The site on the bacterial large ribosomal subunit protein bL25 posed a problem of mixed chemistry. Acidic, basic, amide and nonpolar side chains lay together on its strands, loops and helices, so a nanobody had to cover the nonpolar groups while finding partners for the polar ones.

Target sequence: MPEQINLKVKTRSEVGKKVNNLRKQGQIPAILYGNKMDPANLSVDYSTFEKVFKKAGESTLIDLEIDDQKPIKVLVQDYQINPVSDKFIHIDFQQINMTEKLHATVELKFIGEPPAVKEFGGVLITSIDNLEVECLPQDLVHQIEIDLSSLEKIDDSIHVADIKAPEGITILNTPDNVIVLIQAPRTDKDMAALEEKPDGELPSVVGTEGTEGIEGETAEKGEGGTEVKAETDKTKPEDKAEKK

Starting nanobody: QVQLVESGGGSVQAGGSLRLSCVASGDIPGIGIMGWFRQAPGKEREGVAALNLLLEETYYADSVKGRFTVSLDNAKNTVYLQMNSLKPEDTALYYCAAKPNKRSRPSDLPRNWYWGQGTQVTVSA

The predicted pose of the binder on its target:
């Protein structure tokens, strides 16, 4: 079934500081722009838009009905949210031509659990949660899945270049940009600083396993993270007892 | 990438004042919103005050309206939070945050929130 998403909107005359009155009435100010058209000022019902946006996001076409006229195809190109109230402030719609390539923002969905976090106590850092793409409207996808299972060691990362783009889609982001990375757990110095904290503030990772330095070992610290696998302790852990 | 550095935290008696500063540096074209969040021990992070740079609007949590003022010095890329009439419940780790606006950068700056490391504010009864 084609997922036809419809949204009714009205043109508005309120501009500038008067758009706050729309928001008090449960409306969101919006603007529509497109190729070879003057921008149009619109008003959208808040509850209706919130439901539509949950389905469409920024990467699913919407049939926008303006003032009960014939619908046009649009994408939500951008939006603004009040960071204090988490409510929509403003919506940007872009008119879409079905025969031309478009630029869109596609959300990333992270799946799987990285072994570096589970087994080595690493911290997952997400730098990018969406990608900018170019494609024909028919090739546009709602989301791109990123499998975190490949992050096996501390300091592993996934870059934009590592993403396999869906057919028909060109990723516009700089290939060297990091999407996710595994950061090393705290050092012994950091642990000492934590021990001076007042009672009742437990670090969330303390006591979770991790091969702490009890068995130090390990061979390729410079590359696999530092701790690690140690194998046995009789060997002095200062196989790298140098200072840099 | 964008770096945010907070300063101005500290300890003060109830009824006192503090002024937090957040200096933005790095690649900051087109930041659309900047603001302040706080997290008290055992609670979720909450928005305190923010500036929408495109619409020239300010937002405040109800708990701080009339007491806190957010402002911007464009020449220094610095956002301030003036906190007056402080109460013990204002005690928290205060974070500066910023979000890019898509219209200002055509291609590669992620639209994620950028966060500072936080500055502690403690208000004694």
């Amino acid at each position: 079934m084609p997922e036809q998403i419809n949204l009714k909107v009205k043109t508005r005359s309120e501009v500038g500081k008067k758009v706050n009155n729309l928001r008090k009435q449960g409306q969101i100010p919006a603007i529509l722009y497109g190729n070879k058209m003057d921008p149009a000022n619109l008003s959208v019902d808040y509850s209706t838009f919130e439901k539509v946006f949950k389905k469409a996001g920024e990467s699913t076409l919407i049939d926008l009905e303006i003032d009960d006229q014939k619908p046009i195809k649009v994408l939500v190109q951008d939006y603004q949210i009040n960071p204090v109230s988490d409510k929509f402030i403003h919506i940007d719609f872009q008119q879409i031509n079905m025969t031309e390539k478009l630029h869109a923002t596609v959300e990333l969905k992270f799946i799987g659990e990285p072994p570096a976090v589970k087994e080595f106590g690493g911290v997952l850092i997400t730098s990018i949660d969406n990608l900018e793409v170019e494609c024909l409207p028919q090739d546009l996808v709602h989301q791109i899945e990123i499998d975190l299972s490949s992050l096996e060691k501390i300091d592993d990362s996934i870059h934009v270049a590592d993403i396999k783009a869906p057919e028909g889609i060109t990723i516009l982001n700089t290939p060297d940009n990091v999407i996710v990375l595994i950061q090393a757990p705290r050092t012994d110095k950091d642990m000492a600083a934590l021990e001076e904290k007042p009672d009742g503030e437990l670090p969330s990772v303390v006591g979770t396993e991790g091969t702490e330095g009890i068995e130090g070992e390990t061979a390729e610290k410079g590359e696999g993270g530092t701790e690690v696998k140690a194998e046995t302790d009789k060997t002095k852990p200062e196989d790298k007892a140098e200072k840099k | 990438q964008v770096q945010l550095v907070e300063s101005g935290g500290g300890s003060v008696q109830a009824g006192g004042s503090l002024r937090l500063s957040c200096v933005a540096s790095g690649d900051i074209p087109g930041i659309g919103i900047m603001g302040w969040f706080r997290q008290a021990p055992g609670k979720e992070r909450e928005g305190v005050a923010a500036l929408n740079l495109l619409l020239e609007e300010t937002y405040y949590a109800d708990s701080v309206k009339g007491r806190f003022t957010v402002s911007l010095d464009n020449a220094k890329n610095t956002v301030y939070l003036q906190m007056n009439s402080l109460k013990p419940e204002d005690t928290a780790l205060y974070y500066c945050a910023a979000k890019p606006n898509k219209r200002s950068r055509p291609s590669d700056l992620p639209r994620n929130w950028y966060w500072g490391q936080g500055t502690q504010v403690t208000v004694s009864a």

All structures and binding outcomes were computed predictions, with no experimental measurement. Numbering ran sequentially along each chain rather than following an antibody scheme. Every edit was made in the binder, starting from the best design so far, called the parent sequence.

The first step, N101S+R103N+R111Q, altered CDR3. Asn101 had grazed the target's Asp78 and Gln80, while Arg103 formed a salt bridge to target Asp92, and Arg111 to Glu58 and Asp78. Predicted binding was reduced. In a shifted pose, Asn103 hydrogen-bonded to Asp92, but Ser101 and Gln111 made only faint contact. Removing positive charge opposite an acidic surface was a plausible cause, though no edit was isolated.

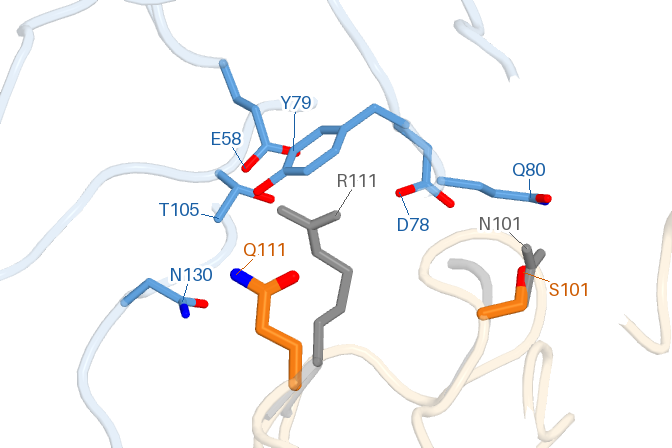
R111Q and N101S near target Glu58, Asp78, Thr105 and Asn130, with old side chains gray, new ones orange and target residues blue. In every panel, a dashed line is a polar contact in that particular model; the discussion ignores those that don't recur across predictions.

L55G removed a CDR2 side chain that had only brushed the target's Arg23, Gln80 and Ile89. The variant ranked far worse and could not be placed reliably on the target. Such light contacts hardly explained the loss; glycine may have loosened the loop.

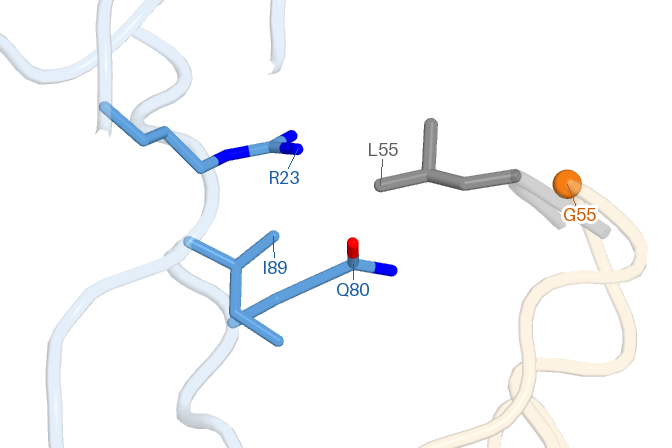
L55G laid onto the earlier pose, near target Arg23, Gln80 and Ile89.

Next came N52Q+L54V+K102P. In CDR2, Asn52 had hydrogen-bonded to target Gln80, which Leu54 grazed. In CDR3, Lys102 had engaged the target's Gln77, Asp78, Thr105 and Glu132 through hydrogen bonds, packing and a salt bridge. Predicted binding was greatly reduced, and no credible pose emerged. Proline, lacking both a charge and a backbone NH, was a likely contributor, although the CDR2 edits could have shared the blame.

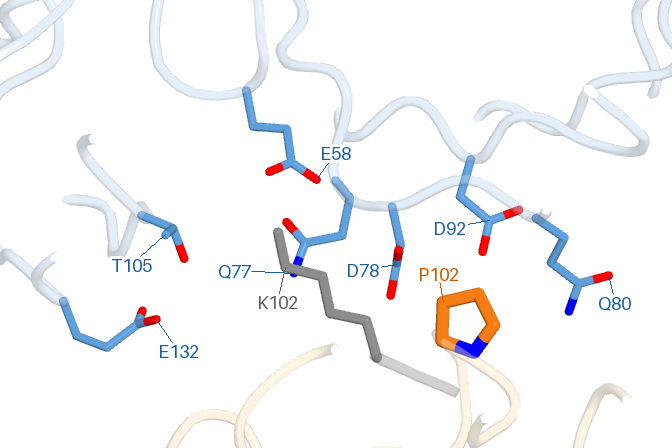
K102P with target Gln77, Asp78, Thr105 and Glu132.

D108Y replaced a CDR3 aspartate that had hydrogen-bonded to target Thr174. Predicted binding was essentially unchanged. The pose shifted, with Tyr108 lying against the target's Leu172 and its backbone hydrogen-bonding to Asn173. One modest contact had apparently been traded for another, and the edit was not kept.

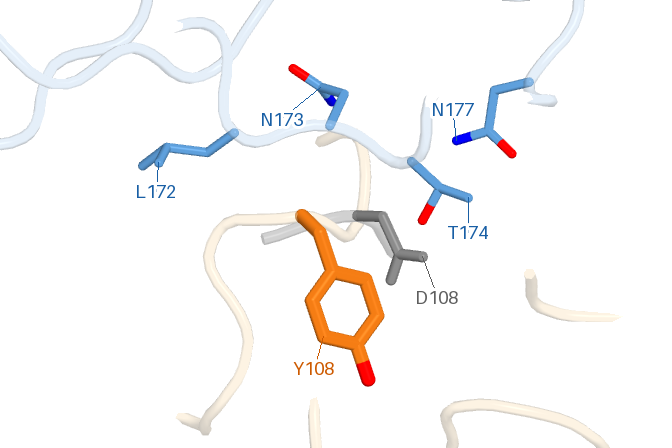
D108Y beside target Leu172, Asn173 and Thr174.

L55M+Y59R+R111N changed the lightly touching Leu55, the salt-bridging Arg111, and CDR2's Tyr59, which had rested on the target's Asn82, Pro83 and Ile89. This was a far poorer predicted binder, with no dependable pose. Losing ring packing and charge pairing together may have been too costly.

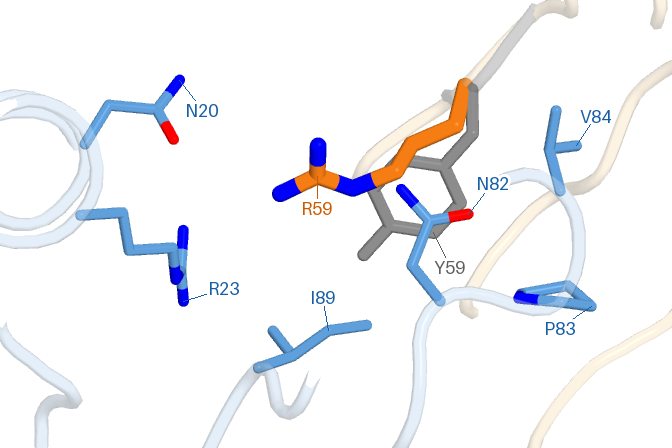
Y59R laid onto the earlier pose, near target Arg23, Asn82, Pro83 and Ile89.

Y59S changed that tyrosine alone, taking its ring away from the target's Asn82, Pro83 and Ile89. The edit was predicted to weaken binding severely, leaving the pose uncertain. Serine was probably too small to cover the surface beneath the ring.

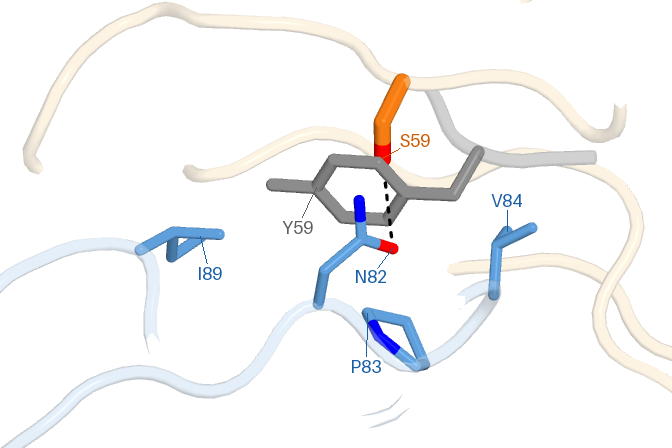
Y59S with target Asn82, Pro83, Val84 and Ile89.

L54K+Y59Q+N101D again replaced Tyr59, along with Leu54 and Asn101, both in slight contact with target Gln80. The variant ranked about level with the parent sequence, which was retained. In a shifted pose, Lys54 formed salt bridges to the target's Asp78 and Asp92, and Gln59 packed against and hydrogen-bonded to Asn82. However, Asp101 sat near the like charge of target Asp78, and the binder's Lys102 and Arg103 lost their original salt bridges. Gains and losses seemed to cancel, and tyrosine was evidently replaceable in this combination.

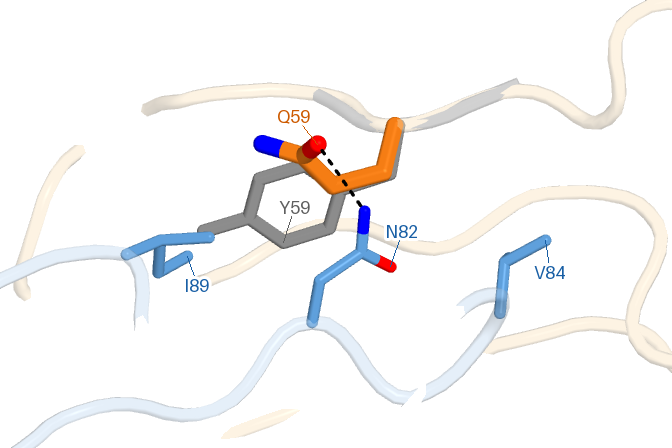
Y59Q near target Asn82, Val84 and Ile89, with the old binder laid onto the new pose.

I33R put a charge in CDR1, where Ile33 had joined the binder's Phe37, Ala50, Tyr59 and Trp113 in packing around target Pro83. Predicted binding fell steeply, and no trustworthy pose was found. A long, charged side chain presumably fitted badly in this largely nonpolar cradle.

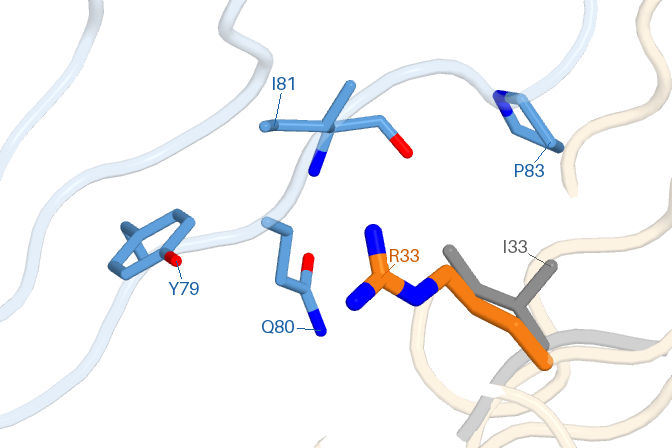
I33R laid onto the earlier pose, near target Gln80, Ile81 and Pro83.

I33V+L55Y+Y59K altered Ile33 and Tyr59, both on target Pro83, and Leu55, which skimmed Arg23, Gln80 and Ile89. The combination was predicted to impair binding. As the pose moved, Tyr55 packed on the target's Val19, Pro29, Ile89 and His90 and hydrogen-bonded to His90. Val33 touched target Gln80 and Pro83, but Lys59 packed only on Asn82, and the binder's Asn52 lost its hydrogen bond. The losses may have outweighed the new packing.

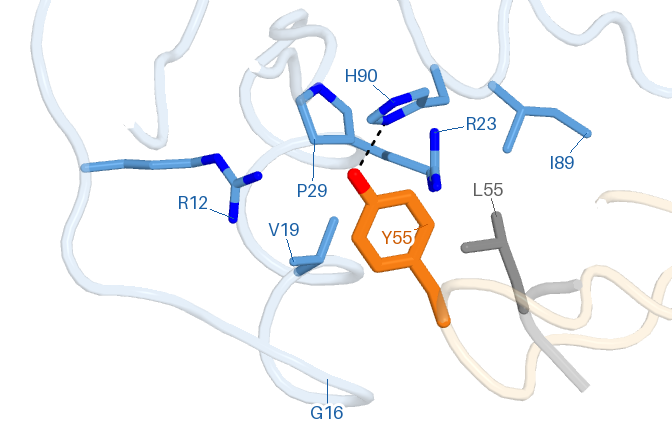
L55Y among target Val19, Pro29, Ile89 and His90.

Y59L+S107R+R111Y exchanged Tyr59 on the target's Pro83 loop, CDR3's Ser107, which grazed target Glu132, and Arg111, the partner of Glu58 and Asp78. It ranked far worse and yielded no reliable pose. The added arginine apparently could not offset the lost ring packing and salt bridges, though it may itself have been disruptive.

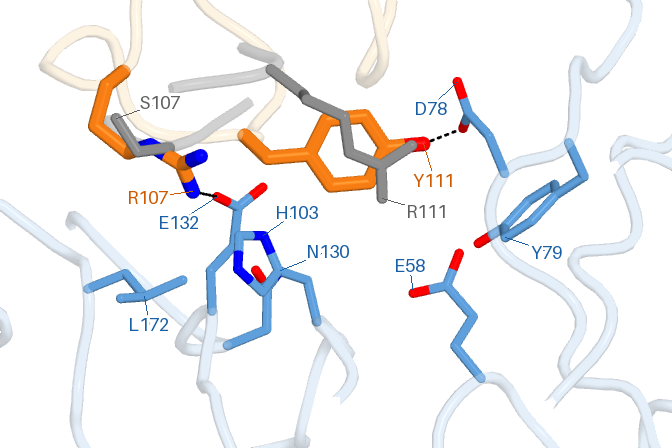
R111Y and S107R near target Glu58, Asp78, His103 and Glu132.

L55Y was then tried alone, replacing the leucine that skimmed the target's Arg23, Gln80 and Ile89. Predicted binding was improved, and this became the parent sequence. Tyr55 again packed on target Val19, Pro29, Ile89 and His90, with a hydrogen bond to His90. The pose shifted, bringing binder Ile33 onto target Gln80 and Leu54 onto His90, while Tyr59 left Pro83. The ring probably filled a patch between helix and strands that leucine had left uncovered. By comparison, I33V, Y59K or both had been responsible for the earlier combination's decline.

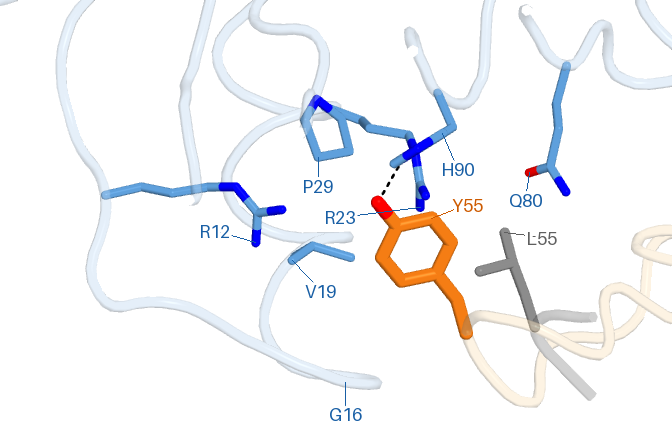
L55Y with target Val19, Arg23, Pro29 and His90.

G32Y added a ring in CDR1, where glycine had scarcely met target Gln80. The result was a poorer predicted binder. Tyr32 packed on Gln80 and hydrogen-bonded to the backbone of target Ile81, but binder Ile33 lost its packing on Gln80, and Leu54 on His90. The new contacts seemed to come at the expense of existing ones.

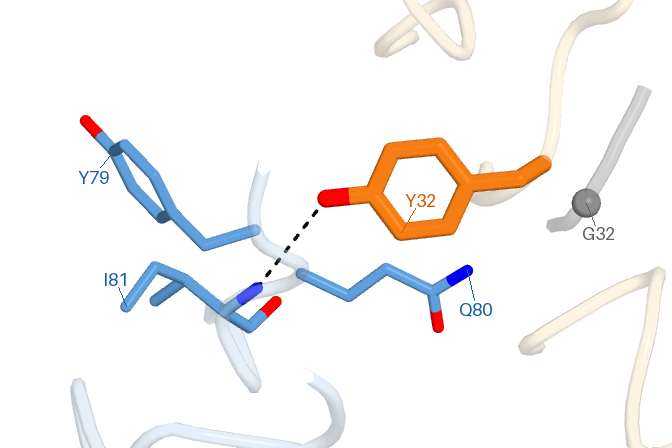
G32Y beside target Tyr79, Gln80 and Ile81.

G32E+Y59T+P100L changed the same glycine, Tyr59, now resting on the target's Asn82 and Ile89, and CDR3's Pro100, which brushed Asp78. Predicted binding was sharply reduced. Glu32 hydrogen-bonded to target Gln80 but approached the negative Asp78. Thr59 hydrogen-bonded to target Asn82 and packed on Val84, Leu100 added little, and the shifted pose took binder Ile33 off Pro83. Repulsion and a disturbed cradle were both plausible causes.

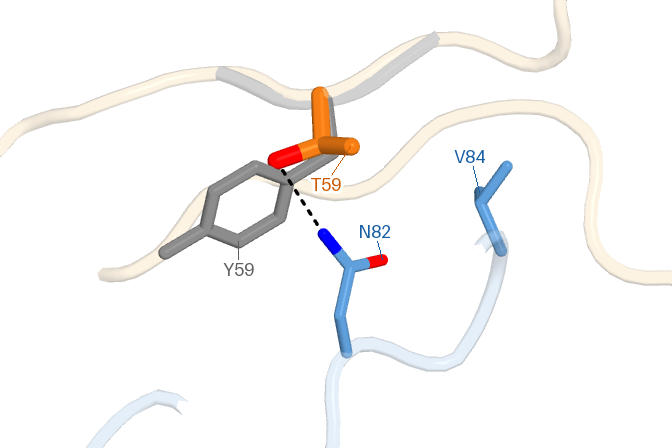
Y59T near target Asn82 and Val84, with the old binder laid onto the new pose.

N101D+K102L+R103K rewrote a stretch of CDR3. Asn101 had grazed target Asp78, Lys102 had bonded to Asp78, Thr105 and Glu132, and Arg103 had no persistent contact in this parent sequence. The edits were predicted to weaken binding greatly. The nanobody adopted a different pose, in which Asp101 and Leu102 had no stable partners and Lys103 only brushed Asp78. Making the loop less positive had probably detached it from the acidic surface.

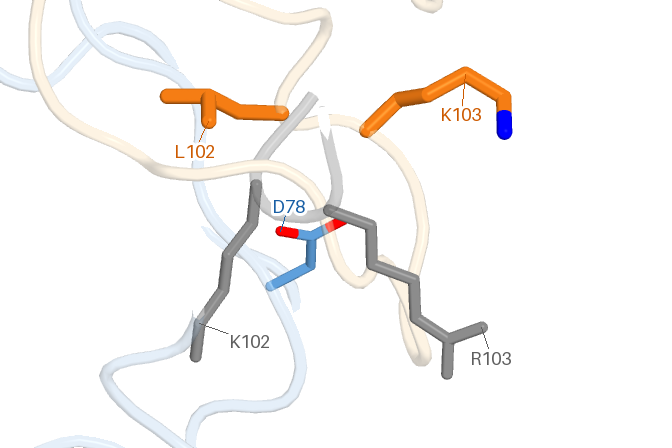
K102L and R103K near target Asp78, with the old binder laid onto the new pose.

I33V+P100D+D108Q altered Ile33, packed on the target's Gln80 and Pro83, with Pro100 and Asp108, which lightly touched Asp78 and the Asn173 region, respectively. The variant ranked far worse. Although the pose shifted, Val33 kept the same partners, Asp100 grazed target Asp78, and Gln108 grazed Leu172. These contacts did not explain so large a fall; losing proline's rigidity or putting an acid near Asp78 may have contributed.

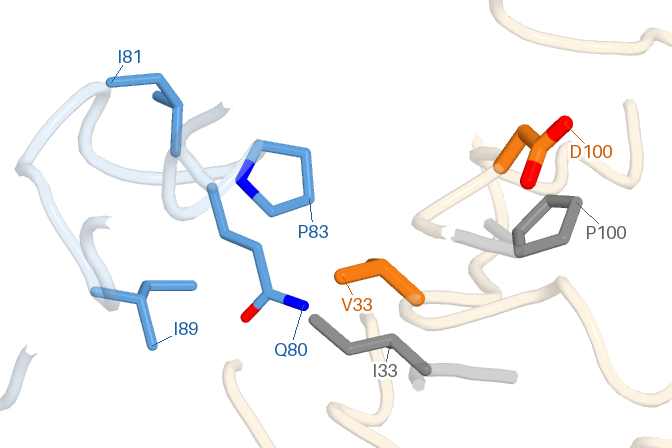
I33V and P100D with target Gln80, Ile81, Pro83 and Ile89.

N101R+K102R+D108G replaced Asn101, slight in its contact with target Asp78, Lys102, bonded to Asp78, Thr105 and Glu132, and the loosely engaged Asp108. Predicted binding was improved, and all three edits were kept. In a shifted pose, Arg101 formed a salt bridge to target Asp92 and a hydrogen bond to target Tyr33. Arg102 preserved the lysine's contacts and added packing and a hydrogen bond at Gln77. Gly108 made little contact, binder Arg103 hydrogen-bonded to target Gln94, and Tyr55 slipped off Ile89. A more positive loop probably suited the acidic surface, but no single edit could be credited.

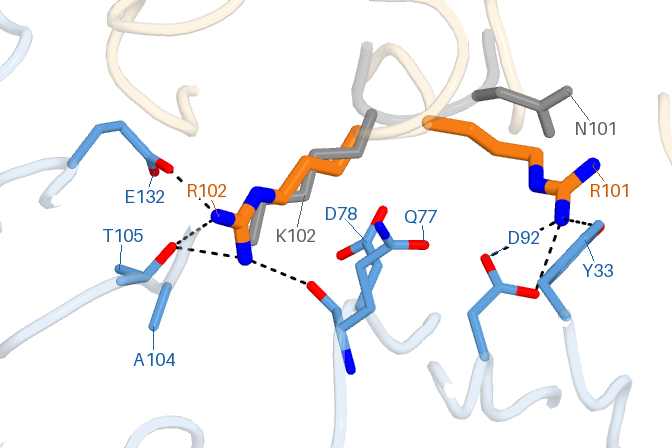
K102R and N101R among target Tyr33, Gln77, Asp78, Asp92, Thr105 and Glu132.

The best design thus carried L55Y+N101R+K102R+D108G. It was a far better predicted binder than the start, although its interface was modelled with only moderate confidence.

Final nanobody: QVQLVESGGGSVQAGGSLRLSCVASGDIPGIGIMGWFRQAPGKEREGVAALNLLYEETYYADSVKGRFTVSLDNAKNTVYLQMNSLKPEDTALYYCAAKPRRRSRPSGLPRNWYWGQGTQVTVSA

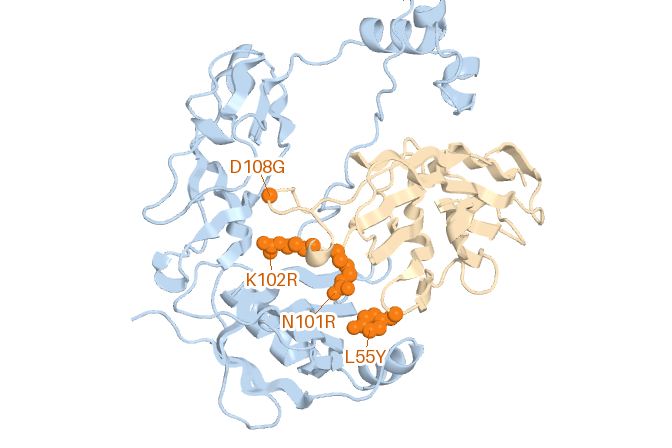
The whole final complex, with the target pale blue, the binder pale orange and side chains differing from the start as orange spheres.

The predictions favored a nonpolar cradle for target Pro83, built from binder Ile33, Phe37, Ala50 and Trp113. In CDR2, they favored Tyr55 against the target's Val19, Pro29 and His90, and Tyr59 over Asn82 and Ile89, where glutamine was tolerated in one combination. Binder Asn52 and Glu57 supplied polar partners for target Gln80 and Arg23. In CDR3, the preference was for long, positive side chains, with Arg101, Arg102 and Arg111 meeting the target's Asp92, Glu132 and Glu58, while position 108 accepted varied side chains. The predictions argued against arginine at binder position 33, tyrosine at 32, very small residues at 55 or 59, and combinations that stripped positive charge from CDR3 or added acids near target Asp78 without compensation.